# Antibody variants against a Streptococcus suis regulatory protein

The target is a regulatory protein from Streptococcus suis, possibly just one domain of it. The binder is an antibody Fv, made of a heavy-chain and a light-chain variable domain.

Target sequence: MNHLIVREHNSLFKIMFQDIFYISTDQENPRILNIITSDHVYRKYGSLKDIEIEAFLTFTRCHRKFLVNLEKVLSIDKQNRKLIFKNKNIRSIECSRRNFKKVEQIWDSI

Starting design: VH: QVQLVESGPGRVKPSQTLSLTCTVSGDSIDDEDTWWNWIRQPAGKELEWIGRIDDEEDTSYNPSLKSRVTISVDRSKNEFSLTLNSVTAADTAVYFCGRSSSEGHIQYWGQGTLVTVSS VL: AIQMTQSPSTLSASVGDRVTITCRASQDIYKALAWYQQKPGKAPKLLIYDANKLQSGVPTRFSGSGSGTEFTLTISSLQPDDFASYYCQQDFSGYTFGRGTKVEIK

Modelled complex:
Amino acid sequence: MNHLIVREHNSLFKIMFQDIFYISTDQENPRILNIITSDHVYRKYGSLKDIEIEAFLTFTRCHRKFLVNLEKVLSIDKQNRKLIFKNKNIRSIECSRRNFKKVEQIWDSI
Amino acid sequence: QVQLVESGPGRVKPSQTLSLTCTVSGDSIDDEDTWWNWIRQPAGKELEWIGRIDDEEDTSYNPSLKSRVTISVDRSKNEFSLTLNSVTAADTAVYFCGRSSSEGHIQYWGQGTLVTVSS
Amino acid sequence: AIQMTQSPSTLSASVGDRVTITCRASQDIYKALAWYQQKPGKAPKLLIYDANKLQSGVPTRFSGSGSGTEFTLTISSLQPDDFASYYCQQDFSGYTFGRGTKVEIK
Repeated sequence: MNHLIVREHNSLFKIMFQDIFYISTDQENPRILNIITSDHVYRKYGSLKDIEIEAFLTFTRCHRKFLVNLEKVLSIDKQNRKLIFKNKNIRSIECSRRNFKKVEQIWDSI
Repeated sequence: QVQLVESGPGRVKPSQTLSLTCTVSGDSIDDEDTWWNWIRQPAGKELEWIGRIDDEEDTSYNPSLKSRVTISVDRSKNEFSLTLNSVTAADTAVYFCGRSSSEGHIQYWGQGTLVTVSS
Repeated sequence: AIQMTQSPSTLSASVGDRVTITCRASQDIYKALAWYQQKPGKAPKLLIYDANKLQSGVPTRFSGSGSGTEFTLTISSLQPDDFASYYCQQDFSGYTFGRGTKVEIK
């Protein structure tokens, strides 16, 4: 599978994994996922754990709250453990201490 | 097997601070994807969630209690704690600690400890 | 906050009866709902999570259904150990519990 299906109002959207920068849990509603693309943030009921399993070739867990497409990452700030995206309009995200070494290794090899 | 045990005073005077500790065994307080919760139940009444803390020390509190509540961790003792300021008789309840995953439901509960607020 | 309206508040039943308890959420919570059993002087025990998933070690006579705003706990054949109070709980935004349903011997 190479996409997510998201329902907004009466419409279904097919969001290709390759167009997603990262997926986060919503701070107020942790059962809701924010799916960040270059032009829109989609919202979907689900869990990061389920997407991580389904889409393990595309997304890497970098934080309890984040799954990231490392192909979209331009640079890594080692001091602050931040991932900076190739698109400057996409907010950088933090990587947890526990995940940082794994994230660096994967990012370096792709 | 995960076990949680509440400890603290059984009685607190009005306007004082209630402090409770939950001791965790069979699991680490630093586990990823885990929330550590406080819940209370006044006699004959519904359960009320007080708040939670995670392994990054991020907290979330019930808005009705947020101004009086602090939850913290002591990693060296594998414990987390509740502080509730300025208590009144309305704070008399059985207090439970609980472990939940980041997906929300509480799988493991402590036995509960009764706290009575009285002069 | 998300309000949970649980009914009935009290239910009288006999061993072997089919028991149904209903919980309504004030807004769409998808399947973010759990059911707990509580006996006097004890902590709640998780029965059902994600609306319809049975917790490990819970007898199969317990089942859950529903999504959105309406949810049901069913005990297919009531046993003596099942006389207790039952609470629903949403975990979509914070935690809110229903007021409970006391299942009493008829």

Residues are numbered sequentially along each chain, not by an antibody convention. The site is rich in positive charge. The target's Arg31 lies in a loop near strand residues Ile32 and Tyr45, and this patch mainly meets the light chain. The heavy chain faces the target's Arg61 on a strand, Arg64 and Lys65 in a loop, and Arg98 in a helix.

All structures and outcomes here are computed, and none comes from an assay. Each variant is built on the running best and compared with it, beginning with the starting design.

## 1. Light-chain positions 29 and 91

What does changing light-chain isoleucine 29 to valine and aspartate 91 to serine do to binding?

It weakens predicted binding, so the starting design remains the running best. Ile29, in CDR-L1, only grazes the target's Tyr45, while Asp91, in CDR-L3, forms a salt bridge with the target's Arg31. Neutral serine cannot supply that charge pairing, which may be the greater cost. The variant has no reliable modelled pose in which to check this.

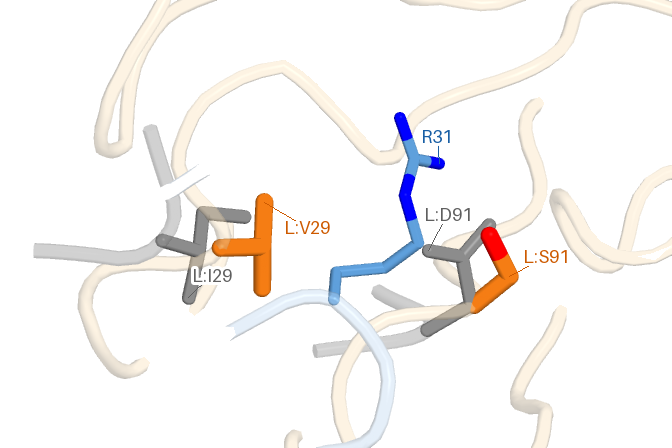
Light-chain aspartate 91 to serine and isoleucine 29 to valine near target Arg31, with old side chains gray, new ones orange and target residues blue. In every panel, a dashed line is a polar contact in that particular model; some don't hold up in repeat predictions, and the text doesn't count them.

## 2. Light-chain positions 31 and 50

Does changing light-chain lysine 31 to arginine and aspartate 50 to tyrosine impair binding?

Yes, predicted binding is severely impaired, and both substitutions are dropped. Lys31 makes only glancing contact with the target's Tyr45, and arginine keeps its charge. Asp50, in CDR-L2, is another salt-bridge partner of the target's Arg31. Replacing it with a bulky neutral ring is the likelier problem, though the variant cannot be placed on the target with confidence.

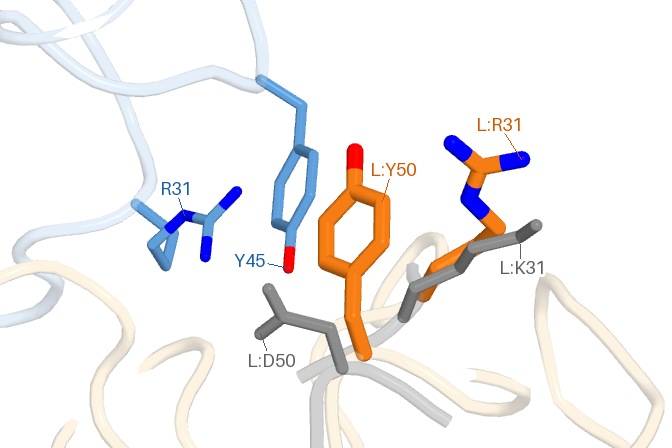
Light-chain aspartate 50 to tyrosine and lysine 31 to arginine, with target Arg31 and Tyr45.

## 3. Heavy-chain positions 54 and 58

Should I expect changing heavy-chain aspartate 54 to asparagine and aspartate 58 to valine to boost binding?

No, expect a steep decline, and the running best stays. In CDR-H2, Asp54 rests against the target's Arg64 and pairs with its charge, while Asp58 pairs with the target's Lys65. No dependable pose emerges, but removing both acids plausibly leaves this basic loop poorly complemented.

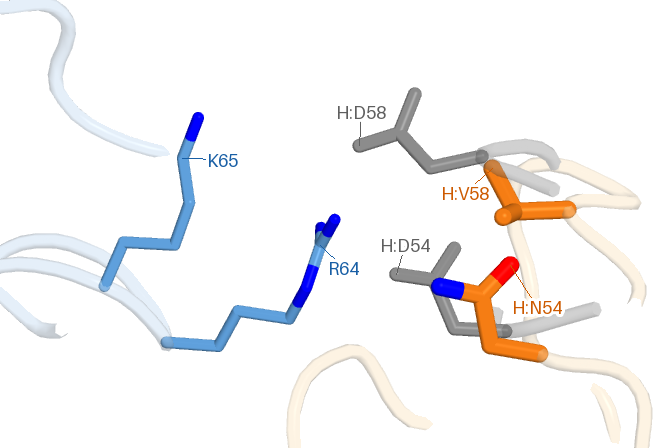
Heavy-chain aspartate 54 to asparagine and aspartate 58 to valine, with target Arg64 and Lys65.

## 4. Light-chain positions 31 and 95

Is binding gained or reduced by changing light-chain lysine 31 to glutamate and tyrosine 95 to aspartate?

Gained, in the prediction, and this variant becomes the running best. Glu31 brushes the target's Tyr45 as lysine did, and position 95, in CDR-L3, has no consistent target contact either way.

The contacts shift elsewhere. Heavy-chain Thr34 gains a backbone hydrogen bond to the target's Arg64, and heavy-chain Trp35 packs against that arginine. Heavy-chain Glu103 settles against the target's Arg31 but loses its hydrogen bond to the target's Ser47. The substituted residues' own contacts do not explain the gain, although a more negative binder may suit this positive surface.

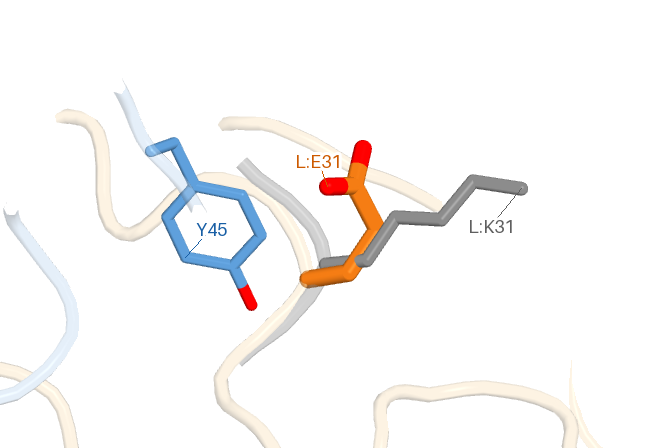
Light-chain lysine 31 to glutamate beside target Tyr45.

## 5. Light-chain positions 29 and 30

How is the thermodynamic favourability of binding affected by changing light-chain isoleucine 29 to arginine and tyrosine 30 to phenylalanine?

It goes down sharply in the model, so neither substitution is kept. Tyr30 lies against the target's Ile32 and Tyr45, and phenylalanine preserves its ring. Ile29 scarcely reaches the target, but this position often anchors CDR-L1 from within. A long, charged arginine could unsettle the loop, though the pose is too uncertain to show it.

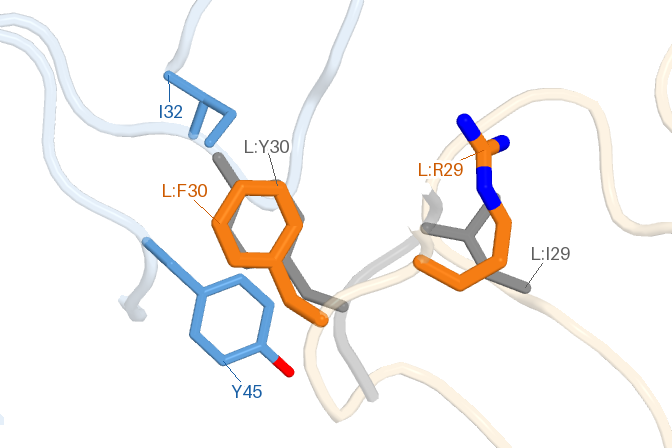
Light-chain tyrosine 30 to phenylalanine and isoleucine 29 to arginine, with target Ile32 and Tyr45.

## 6. Heavy-chain position 58 and light-chain position 91

If heavy-chain aspartate 58 were changed to serine and light-chain aspartate 91 to serine, would you call the result a stronger or weaker binder?

Much weaker, as predicted, leaving the running best in place. Asp58 forms a salt bridge with the target's Lys65, and Asp91 with the target's Arg31. The serines remove charge pairing on both sides of the site, which may be why no convincing pose is found.

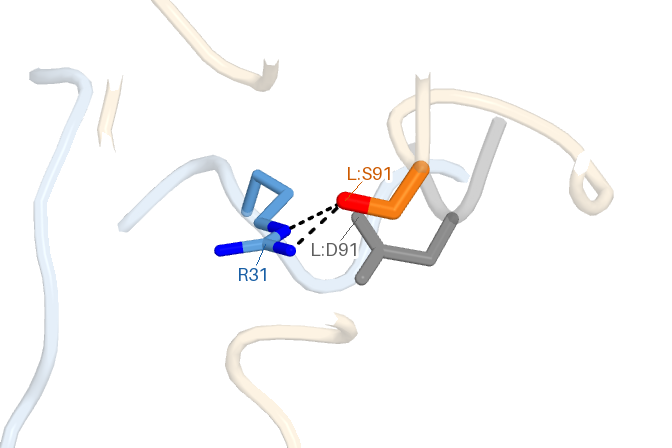
Light-chain aspartate 91 to serine beside target Arg31.

## 7. Heavy-chain positions 31 and 35

What does changing heavy-chain aspartate 31 to asparagine and tryptophan 35 to tyrosine do to binding?

It strengthens predicted binding, and both CDR-H1 substitutions carry forward. Position 31 trades a faint contact with the target's Arg98 for one with the target's Arg64. The smaller Tyr35 only skims Arg64, where tryptophan packed against it.

Heavy-chain Glu32 gains a backbone hydrogen bond to the target's Arg64 and a salt bridge with the target's Arg98. Heavy-chain Glu56 gives up a salt bridge with the target's Arg97 and leans on the target's His63. Light-chain Tyr30 loses its contact with the target's Ile32, and light-chain Ser93 its hydrogen bond to the target's Glu28 backbone. The benefit may come from this resettling, and neither substitution can be credited alone.

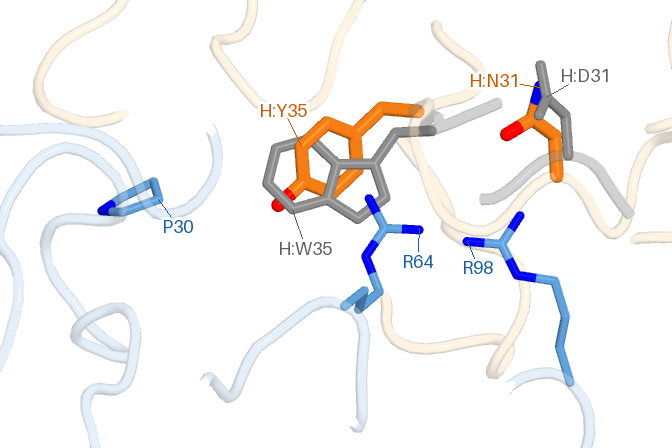
Heavy-chain tryptophan 35 to tyrosine and aspartate 31 to asparagine, with target Pro30, Arg64 and Arg98.

## 8. Heavy-chain position 54 and light-chain position 91

Does changing heavy-chain aspartate 54 to tyrosine and light-chain aspartate 91 to arginine impair binding?

Yes, the computed impairment is large, and the variant is set aside. Asp54 packs against the target's Arg64, something a ring could also do. Arginine at 91, however, replaces the salt-bridge partner of the target's Arg31 with a like charge. Repulsion is a reasonable suspect, but there is no trustworthy pose to confirm it.

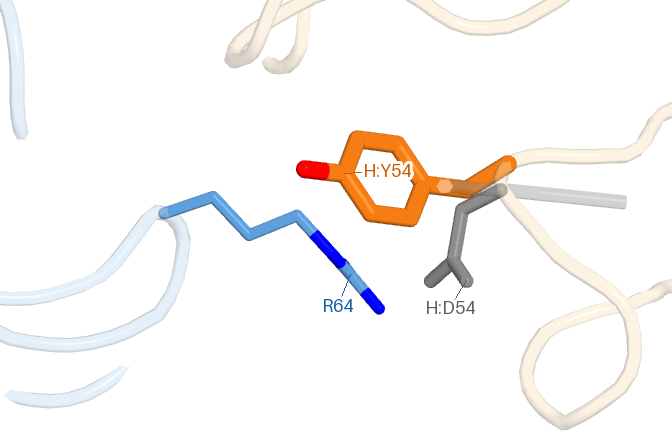
Heavy-chain aspartate 54 to tyrosine beside target Arg64.

## 9. Heavy-chain positions 32 and 54

Should I expect changing heavy-chain glutamate 32 to valine and aspartate 54 to glutamate to boost binding?

No, expect a decline, so the running best holds. Val32 keeps the backbone hydrogen bond to the target's Arg64 and packs against it. It loses glutamate's salt bridge and packing with the target's Arg98, and its hydrogen bonds to the target's Ser96 and Asn99. The longer Glu54 leaves Arg64 to pair with the target's Lys65.

Light-chain Tyr30 regains the target's Ile32, while heavy-chain Glu56 slips off the target's His63. The new contacts apparently fail to repay the losses.

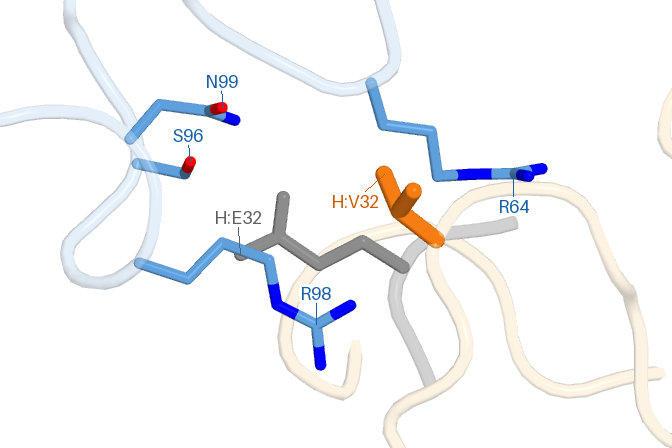
Heavy-chain glutamate 32 to valine, with target Arg64, Ser96, Arg98 and Asn99.

## 10. Heavy-chain positions 54 and 56

Is binding gained or reduced by changing heavy-chain aspartate 54 to tyrosine and glutamate 56 to aspartate?

Gained, according to the model, making this the new running best. Tyr54 packs against the target's Arg64, as aspartate did. Whereas Glu56 touched and hydrogen-bonded to the target's His63, the shorter Asp56 packs against Arg64 and forms a salt bridge with it.

Heavy-chain Tyr35 and Asp58 also engage that arginine, by packing and by a salt bridge respectively, and light-chain Tyr30 recovers the target's Ile32. Aromatic rings and acids both suit arginine's flat, charged end. This cluster seems to outweigh heavy-chain Glu32 losing its bonds to the target's Arg64, Arg98 and Asn99. Tyrosine 54 is evidently tolerated, which points to light-chain Arg91 as the problem in variant 8.

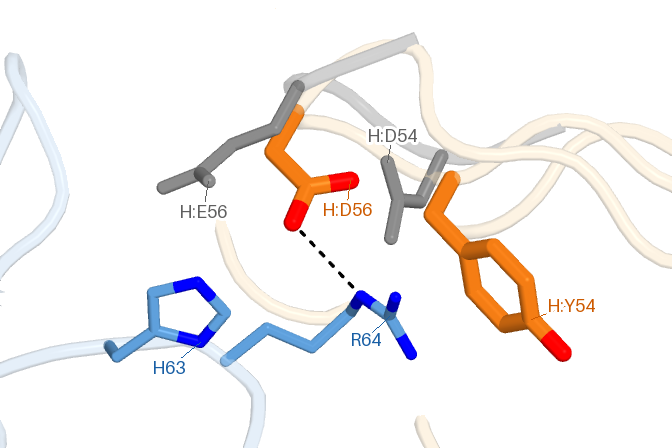
Heavy-chain glutamate 56 to aspartate and aspartate 54 to tyrosine, with target His63 and Arg64 and the old binder laid onto the new pose.

## 11. Light-chain positions 31 and 92

How is the thermodynamic favourability of binding affected by changing light-chain glutamate 31 to tryptophan and phenylalanine 92 to tryptophan?

It is predicted to fall steeply, and the running best is unchanged. Glu31 by now lies against the target's Tyr45, and Phe92 nestles among the target's Asn29, Arg31, Ile32 and Tyr45. Two larger rings may overcrowd this patch, and a negative charge is lost too. The model cannot settle on a pose, so the cause stays uncertain.

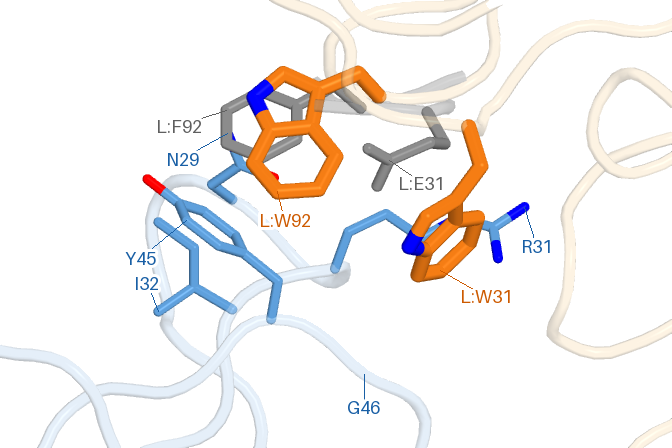
Light-chain phenylalanine 92 to tryptophan and glutamate 31 to tryptophan, with target Asn29, Arg31, Ile32, Tyr45 and Gly46.

## 12. Light-chain positions 30 and 91

If light-chain tyrosine 30 were changed to phenylalanine and aspartate 91 to asparagine, would you call the result a stronger or weaker binder?

Weaker, by prediction, so it is not adopted. Phe30 preserves the packing against the target's Ile32 and Tyr45. Asn91 offers the target's Arg31 a hydrogen bond in place of a salt bridge. Heavy-chain Glu103 gains a backbone hydrogen bond to that arginine but also comes close to the target's like-charged Asp50. Since asparagine is nearly aspartate's shape, the result suggests that charge matters at 91.

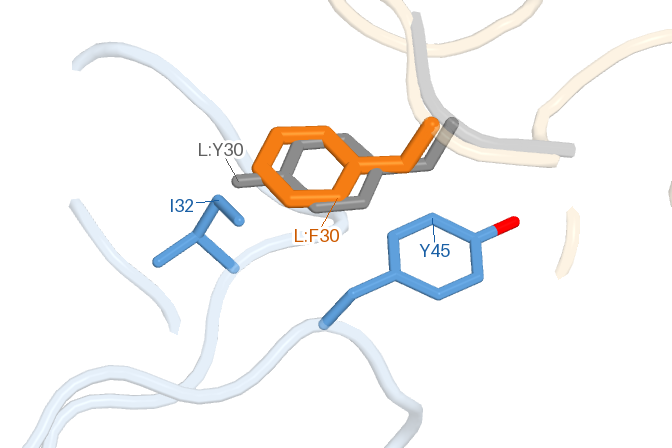
Light-chain tyrosine 30 to phenylalanine, with target Ile32 and Tyr45.

## 13. Heavy-chain positions 33 and 54

What does changing heavy-chain aspartate 33 to threonine and tyrosine 54 to phenylalanine do to binding?

It greatly weakens predicted binding, and both substitutions are discarded. Asp33 forms a salt bridge with the target's Arg61, despite sitting near the target's acidic Glu52, whereas threonine makes no lasting contact. Phe54 still rests against the target's Arg64, but heavy-chain Tyr35 and Asp56 lose their hold on it. The missing acid, the missing hydroxyl or both could be loosening the cluster.

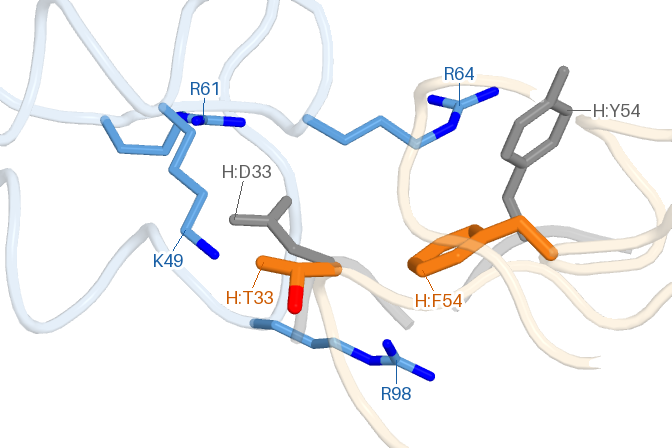
Heavy-chain tyrosine 54 to phenylalanine and aspartate 33 to threonine, with target Lys49, Arg61, Arg64 and Arg98.

## 14. Heavy-chain positions 56 and 103

Does changing heavy-chain aspartate 56 to glutamine and glutamate 103 to threonine impair binding?

Yes, modelled binding is badly impaired, so the running best stands. Neutral Gln56 loses aspartate's packing and salt bridge with the target's Arg64, and heavy-chain Tyr35 also comes away from it. In CDR-H3, Thr103 still packs against the target's Arg31 as glutamate did. The visible damage centres on position 56, though the charge lost at 103 may contribute.

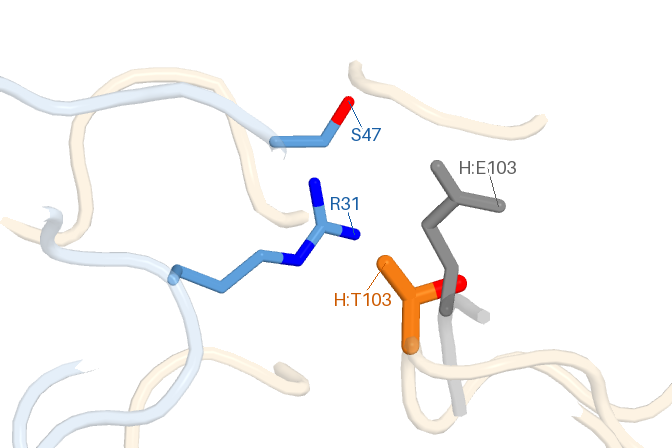
Heavy-chain glutamate 103 to threonine, with target Arg31 and Ser47.

## 15. Heavy-chain position 54 and light-chain position 32

Should I expect changing heavy-chain tyrosine 54 to arginine and light-chain alanine 32 to leucine to boost binding?

No, expect a large decline, and neither is retained. Tyr54 lies against the target's Arg64, where arginine would bring a like charge. Ala32 fits against the target's Arg31 and Tyr45, with a backbone hydrogen bond to the latter, so leucine may be too large. With no credible pose, both explanations remain inferences.

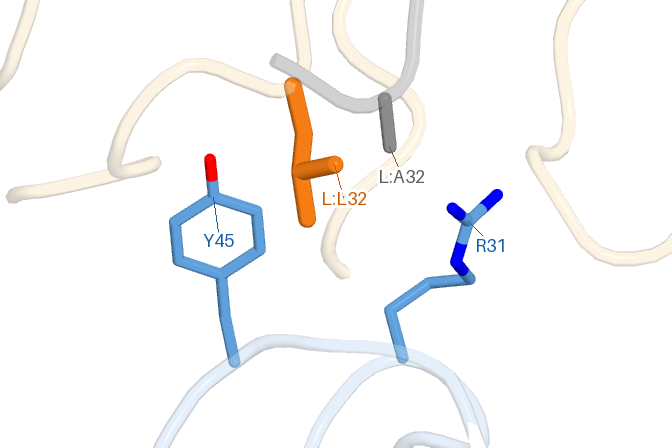
Light-chain alanine 32 to leucine, with target Arg31 and Tyr45.

## What does this target want from a binder?

The overall best is variant 10, with a confident modelled interface and much better predicted binding than the start. It carries heavy-chain Asn31, Tyr35, Tyr54 and Asp56, and light-chain Glu31 and Asp95.

Final design: VH: QVQLVESGPGRVKPSQTLSLTCTVSGDSIDNEDTYWNWIRQPAGKELEWIGRIYDDEDTSYNPSLKSRVTISVDRSKNEFSLTLNSVTAADTAVYFCGRSSSEGHIQYWGQGTLVTVSS VL: AIQMTQSPSTLSASVGDRVTITCRASQDIYEALAWYQQKPGKAPKLLIYDANKLQSGVPTRFSGSGSGTEFTLTISSLQPDDFASYYCQQDFSGDTFGRGTKVEIK

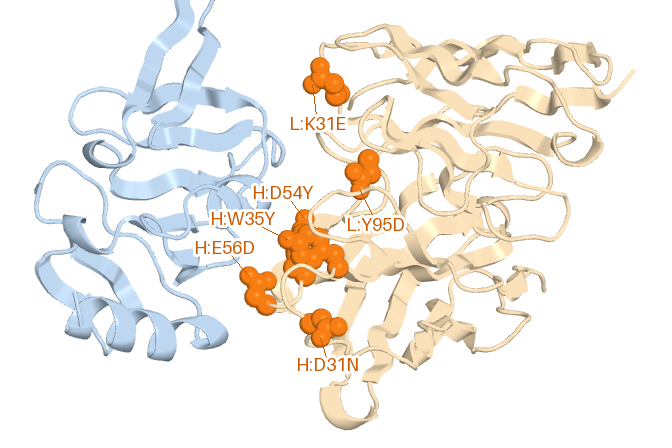
The final complex, with the target pale blue, the binder pale orange and side chains that differ from the start as orange spheres.

The predictions favor surrounding the target's arginines with acids and aromatic rings. Its Arg31 pairs with light-chain Asp50 and Asp91, and every variant that replaces either fares worse. Its Arg64 is held by heavy-chain Asp56 and Asp58 alongside Tyr35 and Tyr54. Heavy-chain Asp33 and Asp55 add salt bridges to the target's Arg61 and Arg98.

Around the target's Ile32 and Tyr45, the predictions favor a close fit from the light chain: an aromatic ring at 30, a small residue at 32 and phenylalanine at 92. They argue against crowding that patch, adding positive charge at heavy-chain 54 or light-chain 29 and 91, or neutralising the acids that form the final salt bridges. Because the substitutions come in pairs, these preferences for individual positions remain inferences.